# Reshaping a nanobody against a Neisseriaceae periplasmic protein

The nanobody covers a surface of helices and adjoining loops on its target, a periplasmic protein from Neisseriaceae, where hydrophobic side chains lie among polar and charged ones. All structures and binding effects here are computed, so experiments might show something different.

Target sequence: MFNAKQRRFLRAAAVSGLLCGQPFLPAAALNIQDFQPNCDIRQLRLSREQYEELRSLRGEYKQAVERLNAQNRHSERARRDHLLRILSSSQFDERLAHRYIGERYETGLQFAEEELGIQYKFYQLLNPQQQRVWVQKCLT

Starting nanobody: EVQLVESGGGLVQPGRSLTLSCAASGFTVSSAIMGWYRQAPGKQRELVAAIKFGNTQYADSVKGRFTISRDNAKNSIYLQMNSLRPEDTALYYCAAWLLGPIVDYWGQGTQVTVSS

Computed backbone of the complex, before any changes:
Amino acid sequence: MFNAKQRRFLRAAAVSGLLCGQPFLPAAALNIQDFQPNCDIRQLRLSREQYEELRSLRGEYKQAVERLNAQNRHSERARRDHLLRILSSSQFDERLAHRYIGERYETGLQFAEEELGIQYKFYQLLNPQQQRVWVQKCLT
Amino acid sequence: EVQLVESGGGLVQPGRSLTLSCAASGFTVSSAIMGWYRQAPGKQRELVAAIKFGNTQYADSVKGRFTISRDNAKNSIYLQMNSLRPEDTALYYCAAWLLGPIVDYWGQGTQVTVSS
């Protein structure tokens, strides 16, 4: 029982705190503020070959961002229509509300998974010494 | 190669306005996370403002006074600083995250000094 009721309380706290100060949804996998502010790729001293691989990963990231933006644009009118139907109903339709909420987070979750996968590929192109430097400069 | 060039810093009186510019090369600002950091003497570097794909974020101390913006045609970002206070005095850095939030590039910084 606490799981469902505690989630309602957490929703209330998130609305009051997170929506005022954050441009991104709570489900975002990676936030700039989670990492050290002095994370600088030049400290890794990448080889020419590693920079070529990095360029390919940046291309993948750009494409992932473009898909996210296109999905959001495509869905905006439908989401507004669903919201109006929920708010205008004589009874609160919990199934429609859950679907509406799920659709708002689905594209963000897909992007978060792609973003993390691309970060994994970047980490794996580093040699062990570069990985130690990256951890020291970016995570700790 | 990635390059970030800041400009627009200077000495201004309290309550005045200043606009910082950051011209980017080697990547497209619209596909990146861009931001401004500042570092006051003897302080740690702090995030001032960031823009990620049209969404903006601000430090509490600058909300309502500072505005980050992006000009995709000029491949640049800006920081409009209004109602400047002496505590806004710092070296301001442009920063870019090209591979999500984990990897950073920095500019050289531009000095902003707010004093009578």
């Amino acid at each position: 029982m606490f799981n469902a009721k505690q989630r309602r309380f957490l929703r209330a706290a998130a609305v009051s705190g997170l929506l005022c100060g954050q441009p991104f949804l709570p489900a975002a996998a990676l936030n700039i503020q989670d990492f050290q502010p002095n994370c600088d790729i030049r400290q890794l001293r990448l080889s020419r070959e590693q920079y070529e691989e990095l360029r390919s990963l940046r291309g993948e990231y750009k494409q992932a961002v473009e898909r996210l933006n296109a999905q959001n644009r495509h869905s905006e009118r439908a989401r507004r229509d669903h919201l109006l139907r929920i708010l205008s109903s004589s009874q609160f339709d919990e199934r429609l509300a859950h679907r509406y909420i799920g659709e708002r987070y689905e594209t963000g979750l897909q992007f978060a998974e792609e973003e993390l996968g691309i970060q994994y590929k970047f980490y794996q192109l580093l040699n062990p010494q570069q990985q130690r430097v990256w951890v020291q400069k970016c995570l700790t | 190669e990635v390059q970030l060039v800041e400009s627009g810093g200077g000495l201004v009186q309290p309550g005045r306005s200043l606009t910082l510019s950051c011209a980017a090369s080697g990547f497209t600002v619209s596909s990146a996370i861009m931001g401004w950091y500042r570092q006051a003497p003897g302080k740690q570097r702090e995030l001032v403002a960031a823009i990620k794909f049209g969404n903006t974020q601000y430090a509490d101390s600058v909300k309502g006074r500072f505005t980050i913006s992006r000009d995709n045609a000029k491949n640049s970002i800006y920081l409009q600083m209004n109602s400047l206070r002496p505590e806004d005095t710092a070296l301001y850095y442009c920063a870019a995250w090209l591979l999500g939030p984990i990897v950073d590039y920095w500019g050289q910084g531009t000095q902003v000094t707010v004093s009578s």

Numbering runs sequentially along each chain and follows no antibody scheme. Residues belong to the nanobody unless marked as the target's. Each trial is built on and compared with the current lead, initially the starting nanobody.

## 1. What does G100S + Y105P do in CDR3?

Predicted binding is much weaker. In the current lead, G100 brushes target Y61, E115 and Q119, while Y105 rests on target I41 and hydrogen-bonds to target R58. The variant cannot be placed reliably. Both mutations restrict the backbone, which may distort the loop.

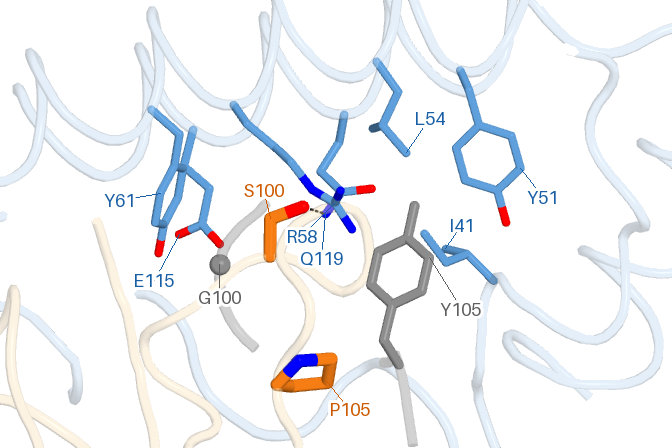
G100S + Y105P near target I41, R58, Y61 and Q119, with old side chains gray, new ones orange and target residues blue. Dashes in these pictures mark polar contacts in a single prediction; the text counts only contacts that most of the models share.

## 2. How does N55R + L98A fare?

The pair is computed to be unfavorable. N55 in CDR2 has no lasting partner, whereas L98 in CDR3 lies against target R58. Alanine may lose that packing, or arginine may fit poorly, but no dependable binding geometry emerges to distinguish these possibilities.

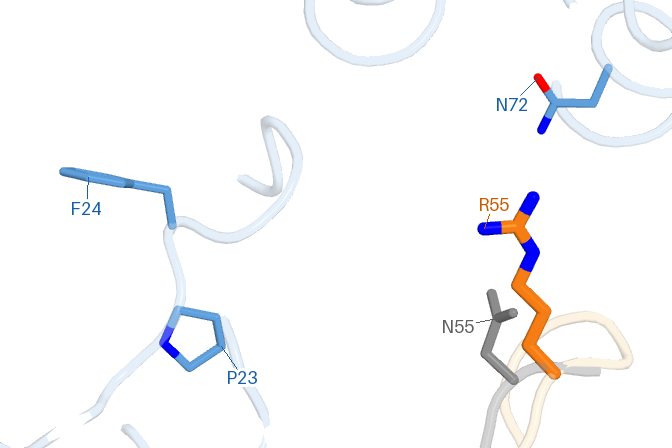
N55R with target P23, F24 and N72.

## 3. What follows from adding charges with S31E + Y105K?

Predicted binding is essentially unchanged, and the start remains the current lead. Position 31 in CDR1 still touches target K62, but now puts a negative charge near target E66. K105 gives up the tyrosine's contacts with target I41 and R58, suggesting that the ring is dispensable.

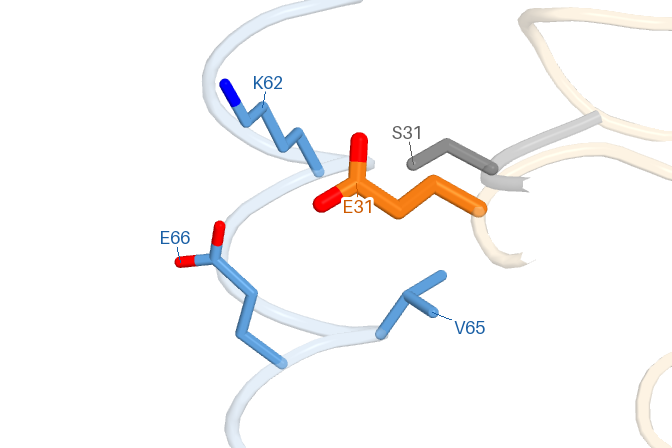
S31E beside target K62, V65 and E66.

## 4. What is the effect of S31T + P101A?

Predicted binding is improved, making this the current lead. Threonine, with its extra methyl, reaches target V65 as well as K62. In CDR3, A101 keeps the proline's contact with target F35 and exchanges target L30 and I32 for Q119.

Elsewhere, K52 gains a hydrogen bond to the backbone of target L30, Q57 meets target Q33, and L99 leaves target I118. Added packing or a less constrained loop could explain the gain.

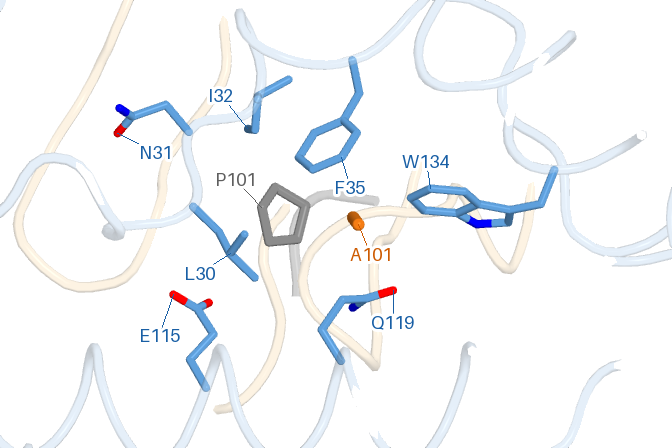
P101A among target L30, I32, F35 and Q119.

## 5. How do the aromatic rings of K52Y + L99F fit?

They bring a large predicted loss. In CDR2, Y52 loses the lysine's salt bridge to target E115 and hydrogen bond to target L30. In CDR3, F99 stays against target L54, L57 and F122, trading target R58 for Y61 and I118. The missing polar bonds are a plausible cause, though the bulkier F99 may contribute.

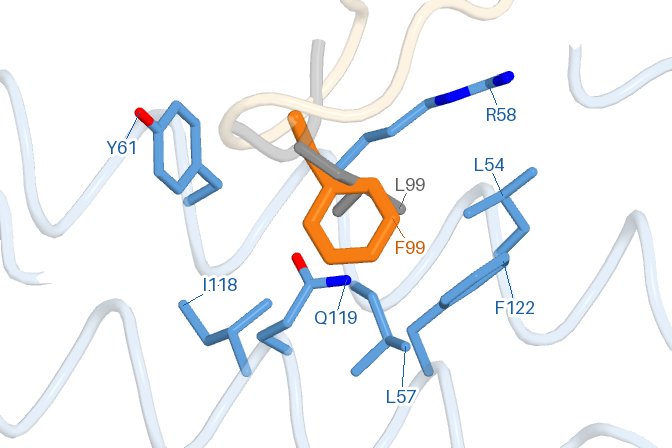
L99F among target L54, L57, Y61, I118 and F122.

## 6. What happens with L99D + D104E?

Predicted binding is sharply reduced. In the current lead, L99 nestles among target L54, L57, R58 and F122, and D104 in CDR3 forms a salt bridge with target R58. The variant's placement is uncertain. Since D104E preserves its charge, the likelier problem is putting aspartate in hydrophobic surroundings.

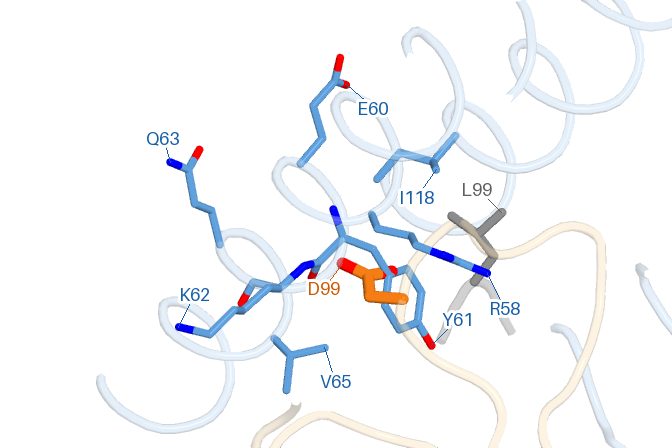
L99D overlaid on the current lead's pose, with target R58, Y61 and I118.

## 7. Does T31S + I33L make a difference?

Yes, predicted binding is weaker. Serine only grazes target Y61 and K62, where threonine sits against target K62 and V65. Nearby in CDR1, L33 keeps the contact with target I32. F53 also loses target Y61, and I102 loses target L44, suggesting looser packing to which either mutation could contribute.

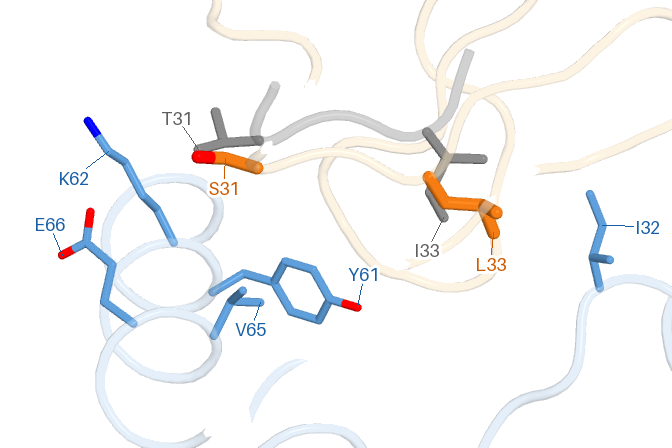
T31S + I33L with target I32, Y61, K62 and V65.

## 8. What comes of the glycines in F53G + A101G?

The result is a predicted loss. Removing the CDR2 ring at 53 ends its packing with target Y61, V65 and F111. Position 101 goes from resting on target F35 and Q119 to skimming target F35 and C39. Less hydrophobic surface is probably buried.

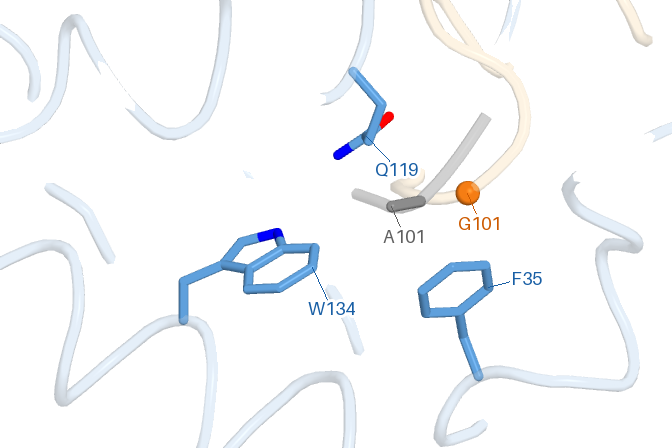
A101G near target F35, Q119 and W134.

## 9. How does the interface respond to K52Y + Y105S?

Predicted binding is reduced. Y52 touches target A27 but lacks the lysine's bonds to target E115 and L30. S105 gives up only a glancing contact with target R58, so losing the lysine seems the more likely cause.

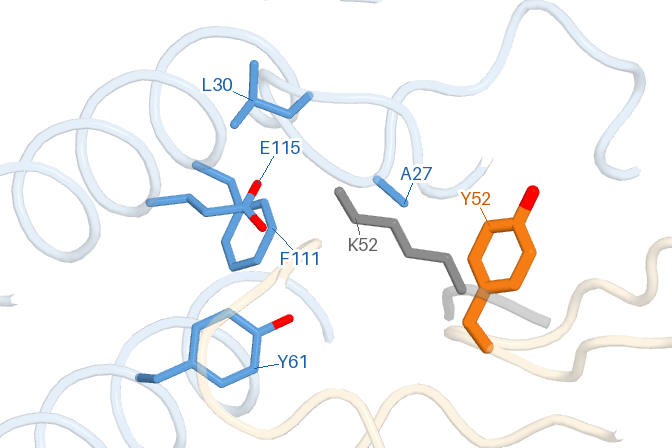
K52Y with target A27, L30 and E115.

## 10. Where does T31V + L98F rank?

It ranks below the current lead in predicted binding. Valine replaces threonine's hydroxyl with a methyl, keeping target K62 but losing target V65. F98 lies on target R58 as leucine does, finding no new partner, and I102 loses target C138. Neither mutation can be singled out.

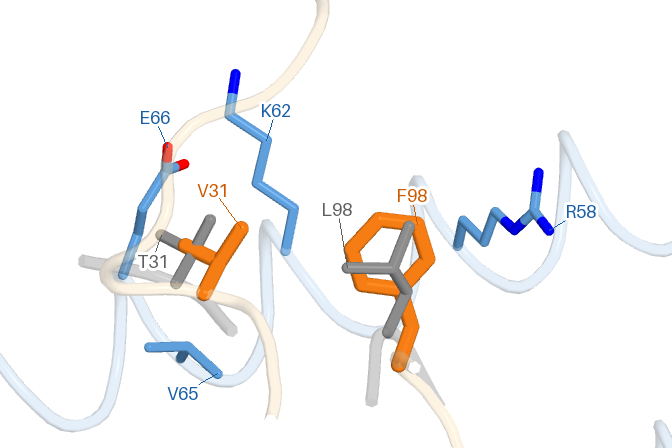
T31V + L98F beside target R58, K62 and V65.

## 11. What does N55V + Q57D do in CDR2?

Predicted binding stays about the same, so neither mutation is kept. Position 55 has no steady partner before or after. D57 hydrogen-bonds to target Q33 where glutamine packs against it, possibly an even exchange.

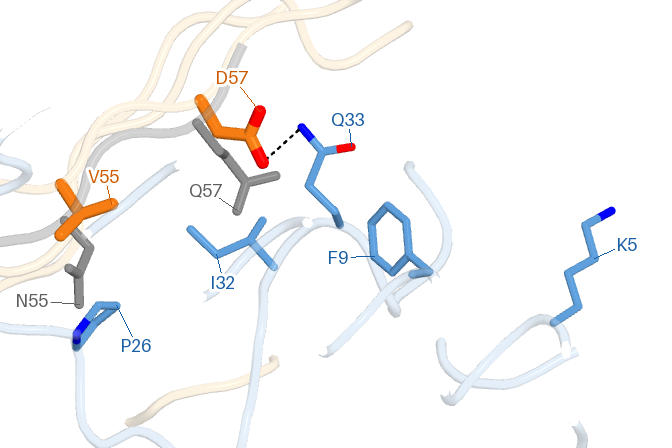
N55V + Q57D with target P26, I32 and Q33.

## 12. How does Q57E + L99K compare?

It is computed to be strongly unfavorable. Beforehand, Q57 touches target Q33 and L99 occupies the patch around target L54, L57 and F122; afterward, no reliable arrangement emerges. Together with the aspartate trial, this suggests that the patch accepts neither sign of charge.

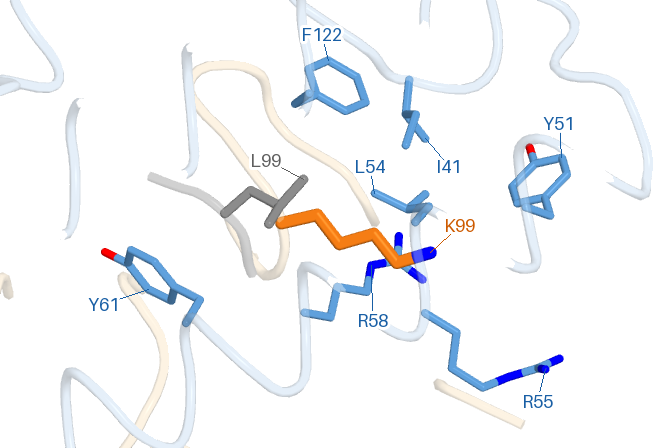
L99K overlaid on the current lead's pose, with target L54, R58, Y61 and F122.

## 13. What happens with N55V + A101G?

There is a predicted gain, and the variant becomes the current lead. Unlike the asparagine, V55 settles against target P23 and L25. G101 loosens its contact with target F35 and Q119, while L99 adds target Y61 and I118.

The new hydrophobic contacts may explain the gain. V55 makes none in trial 11, so its role appears to depend on the surrounding sequence.

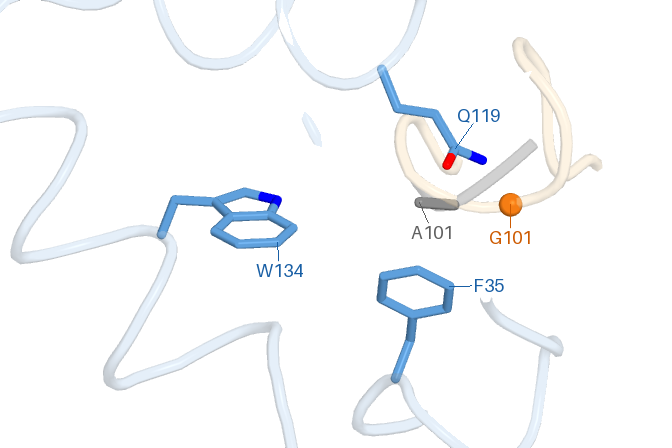
A101G beside target F35, Q119 and W134.

## 14. What does W97S + G101A change?

Predicted binding is stronger, and both mutations enter the current lead. In CDR3, S97 gives up the tryptophan's contact with target I32 and only brushes target F35. A101 fits against target Q119 and F122, and its backbone hydrogen-bonds to target W134.

G100 gains a backbone hydrogen bond to target Q119, although Y37 loses target P37 and L99 loses target I118. Removing the bulky ring may let the loop seat differently, but neither mutation is tested alone.

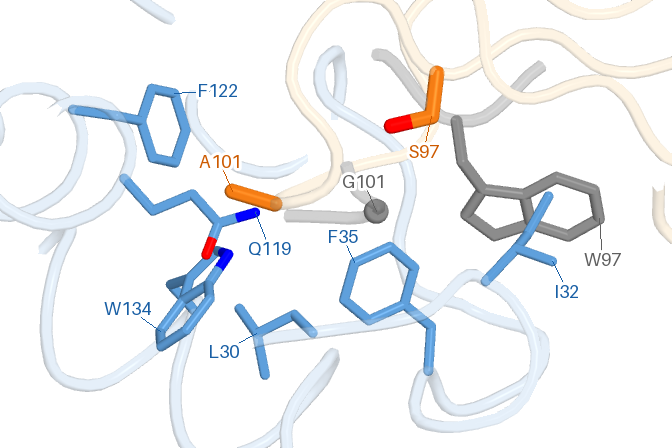
W97S + G101A among target I32, F35, Q119, F122 and W134.

## 15. How does F53G + A101G behave in this background?

The predicted loss is large. G53 again leaves target Y61, V65 and F111, and V55 loses target L25. G101 forfeits the packing with target F122 and the hydrogen bond to target W134. Alanine's fuller role here may explain why the pair costs more than in trial 8.

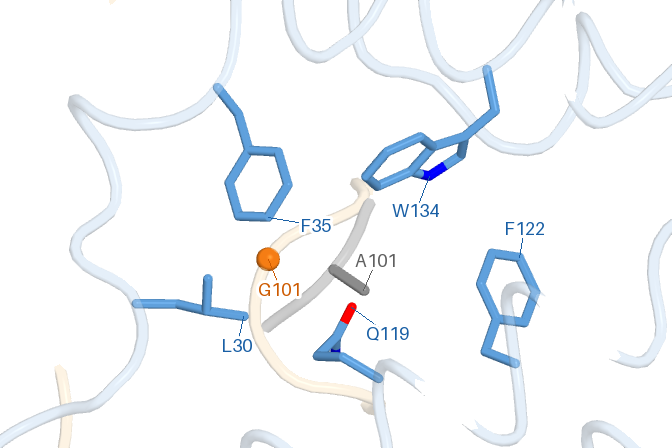
A101G with target F35, Q119, F122 and W134.

## 16. What results from L99E + A101H?

Predicted binding is greatly reduced. The nanobody shifts, and neither new residue holds a steady contact. Position 99 leaves target L54, Y61 and F122, and the backbone hydrogen bonds from positions 99–101 to target Q119 and W134 disappear. Charge at 99, bulk at 101, or both may dislodge the loop.

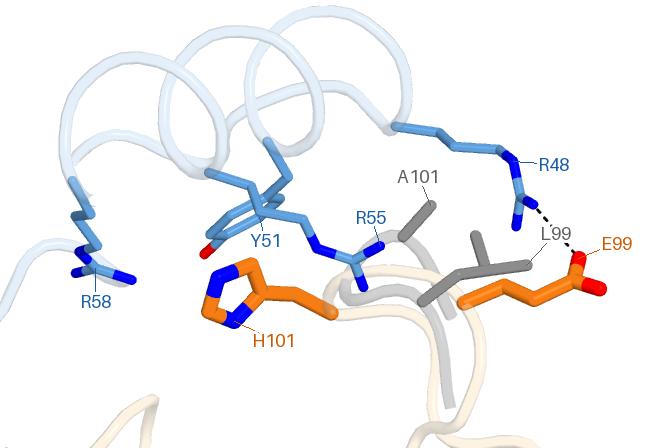
L99E + A101H with the earlier binder overlaid on the new pose, near target R48, Y51, R55 and R58.

## What does this target want from a binder?

The best design comes from trial 14 and carries S31T + N55V + W97S + P101A relative to the start. Its predicted binding is far stronger, with moderate confidence in the modelled interface.

Final nanobody: EVQLVESGGGLVQPGRSLTLSCAASGFTVSTAIMGWYRQAPGKQRELVAAIKFGVTQYADSVKGRFTISRDNAKNSIYLQMNSLRPEDTALYYCAASLLGAIVDYWGQGTQVTVSS

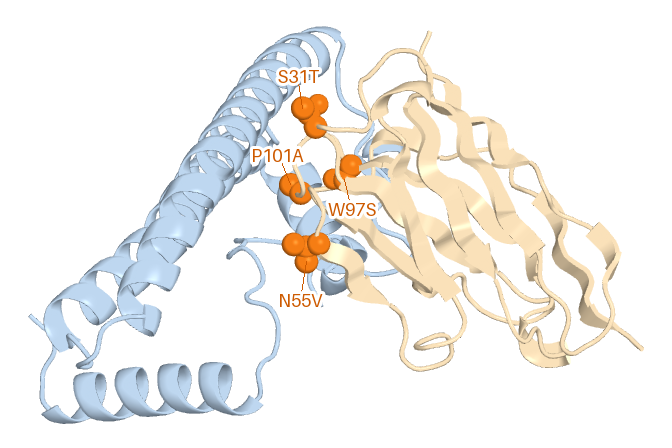
The final complex, with the target pale blue, the binder pale orange and side chains that differ from the start as orange spheres.

Because the mutations come in pairs, preferences at single positions are inferences. The predictions favor a closely seated CDR3, with leucine at 99 against target L54, Y61 and F122, and small residues at 97, 100 and 101. Its backbone hydrogen-bonds to target Q119 and W134. I102 and V103, never varied, supply packing and backbone pairing around target C39 and I41, while D104 pairs with target R58.

Outside CDR3, the predictions favor lysine at 52 opposite target E115, an aromatic ring at 53 against target Y61, V65 and F111, threonine at 31, and valine at 55 when it can reach target L25. They disfavor designs that put a charge at 99, replace K52 with tyrosine, strip the ring from 53, or stiffen or crowd CDR3.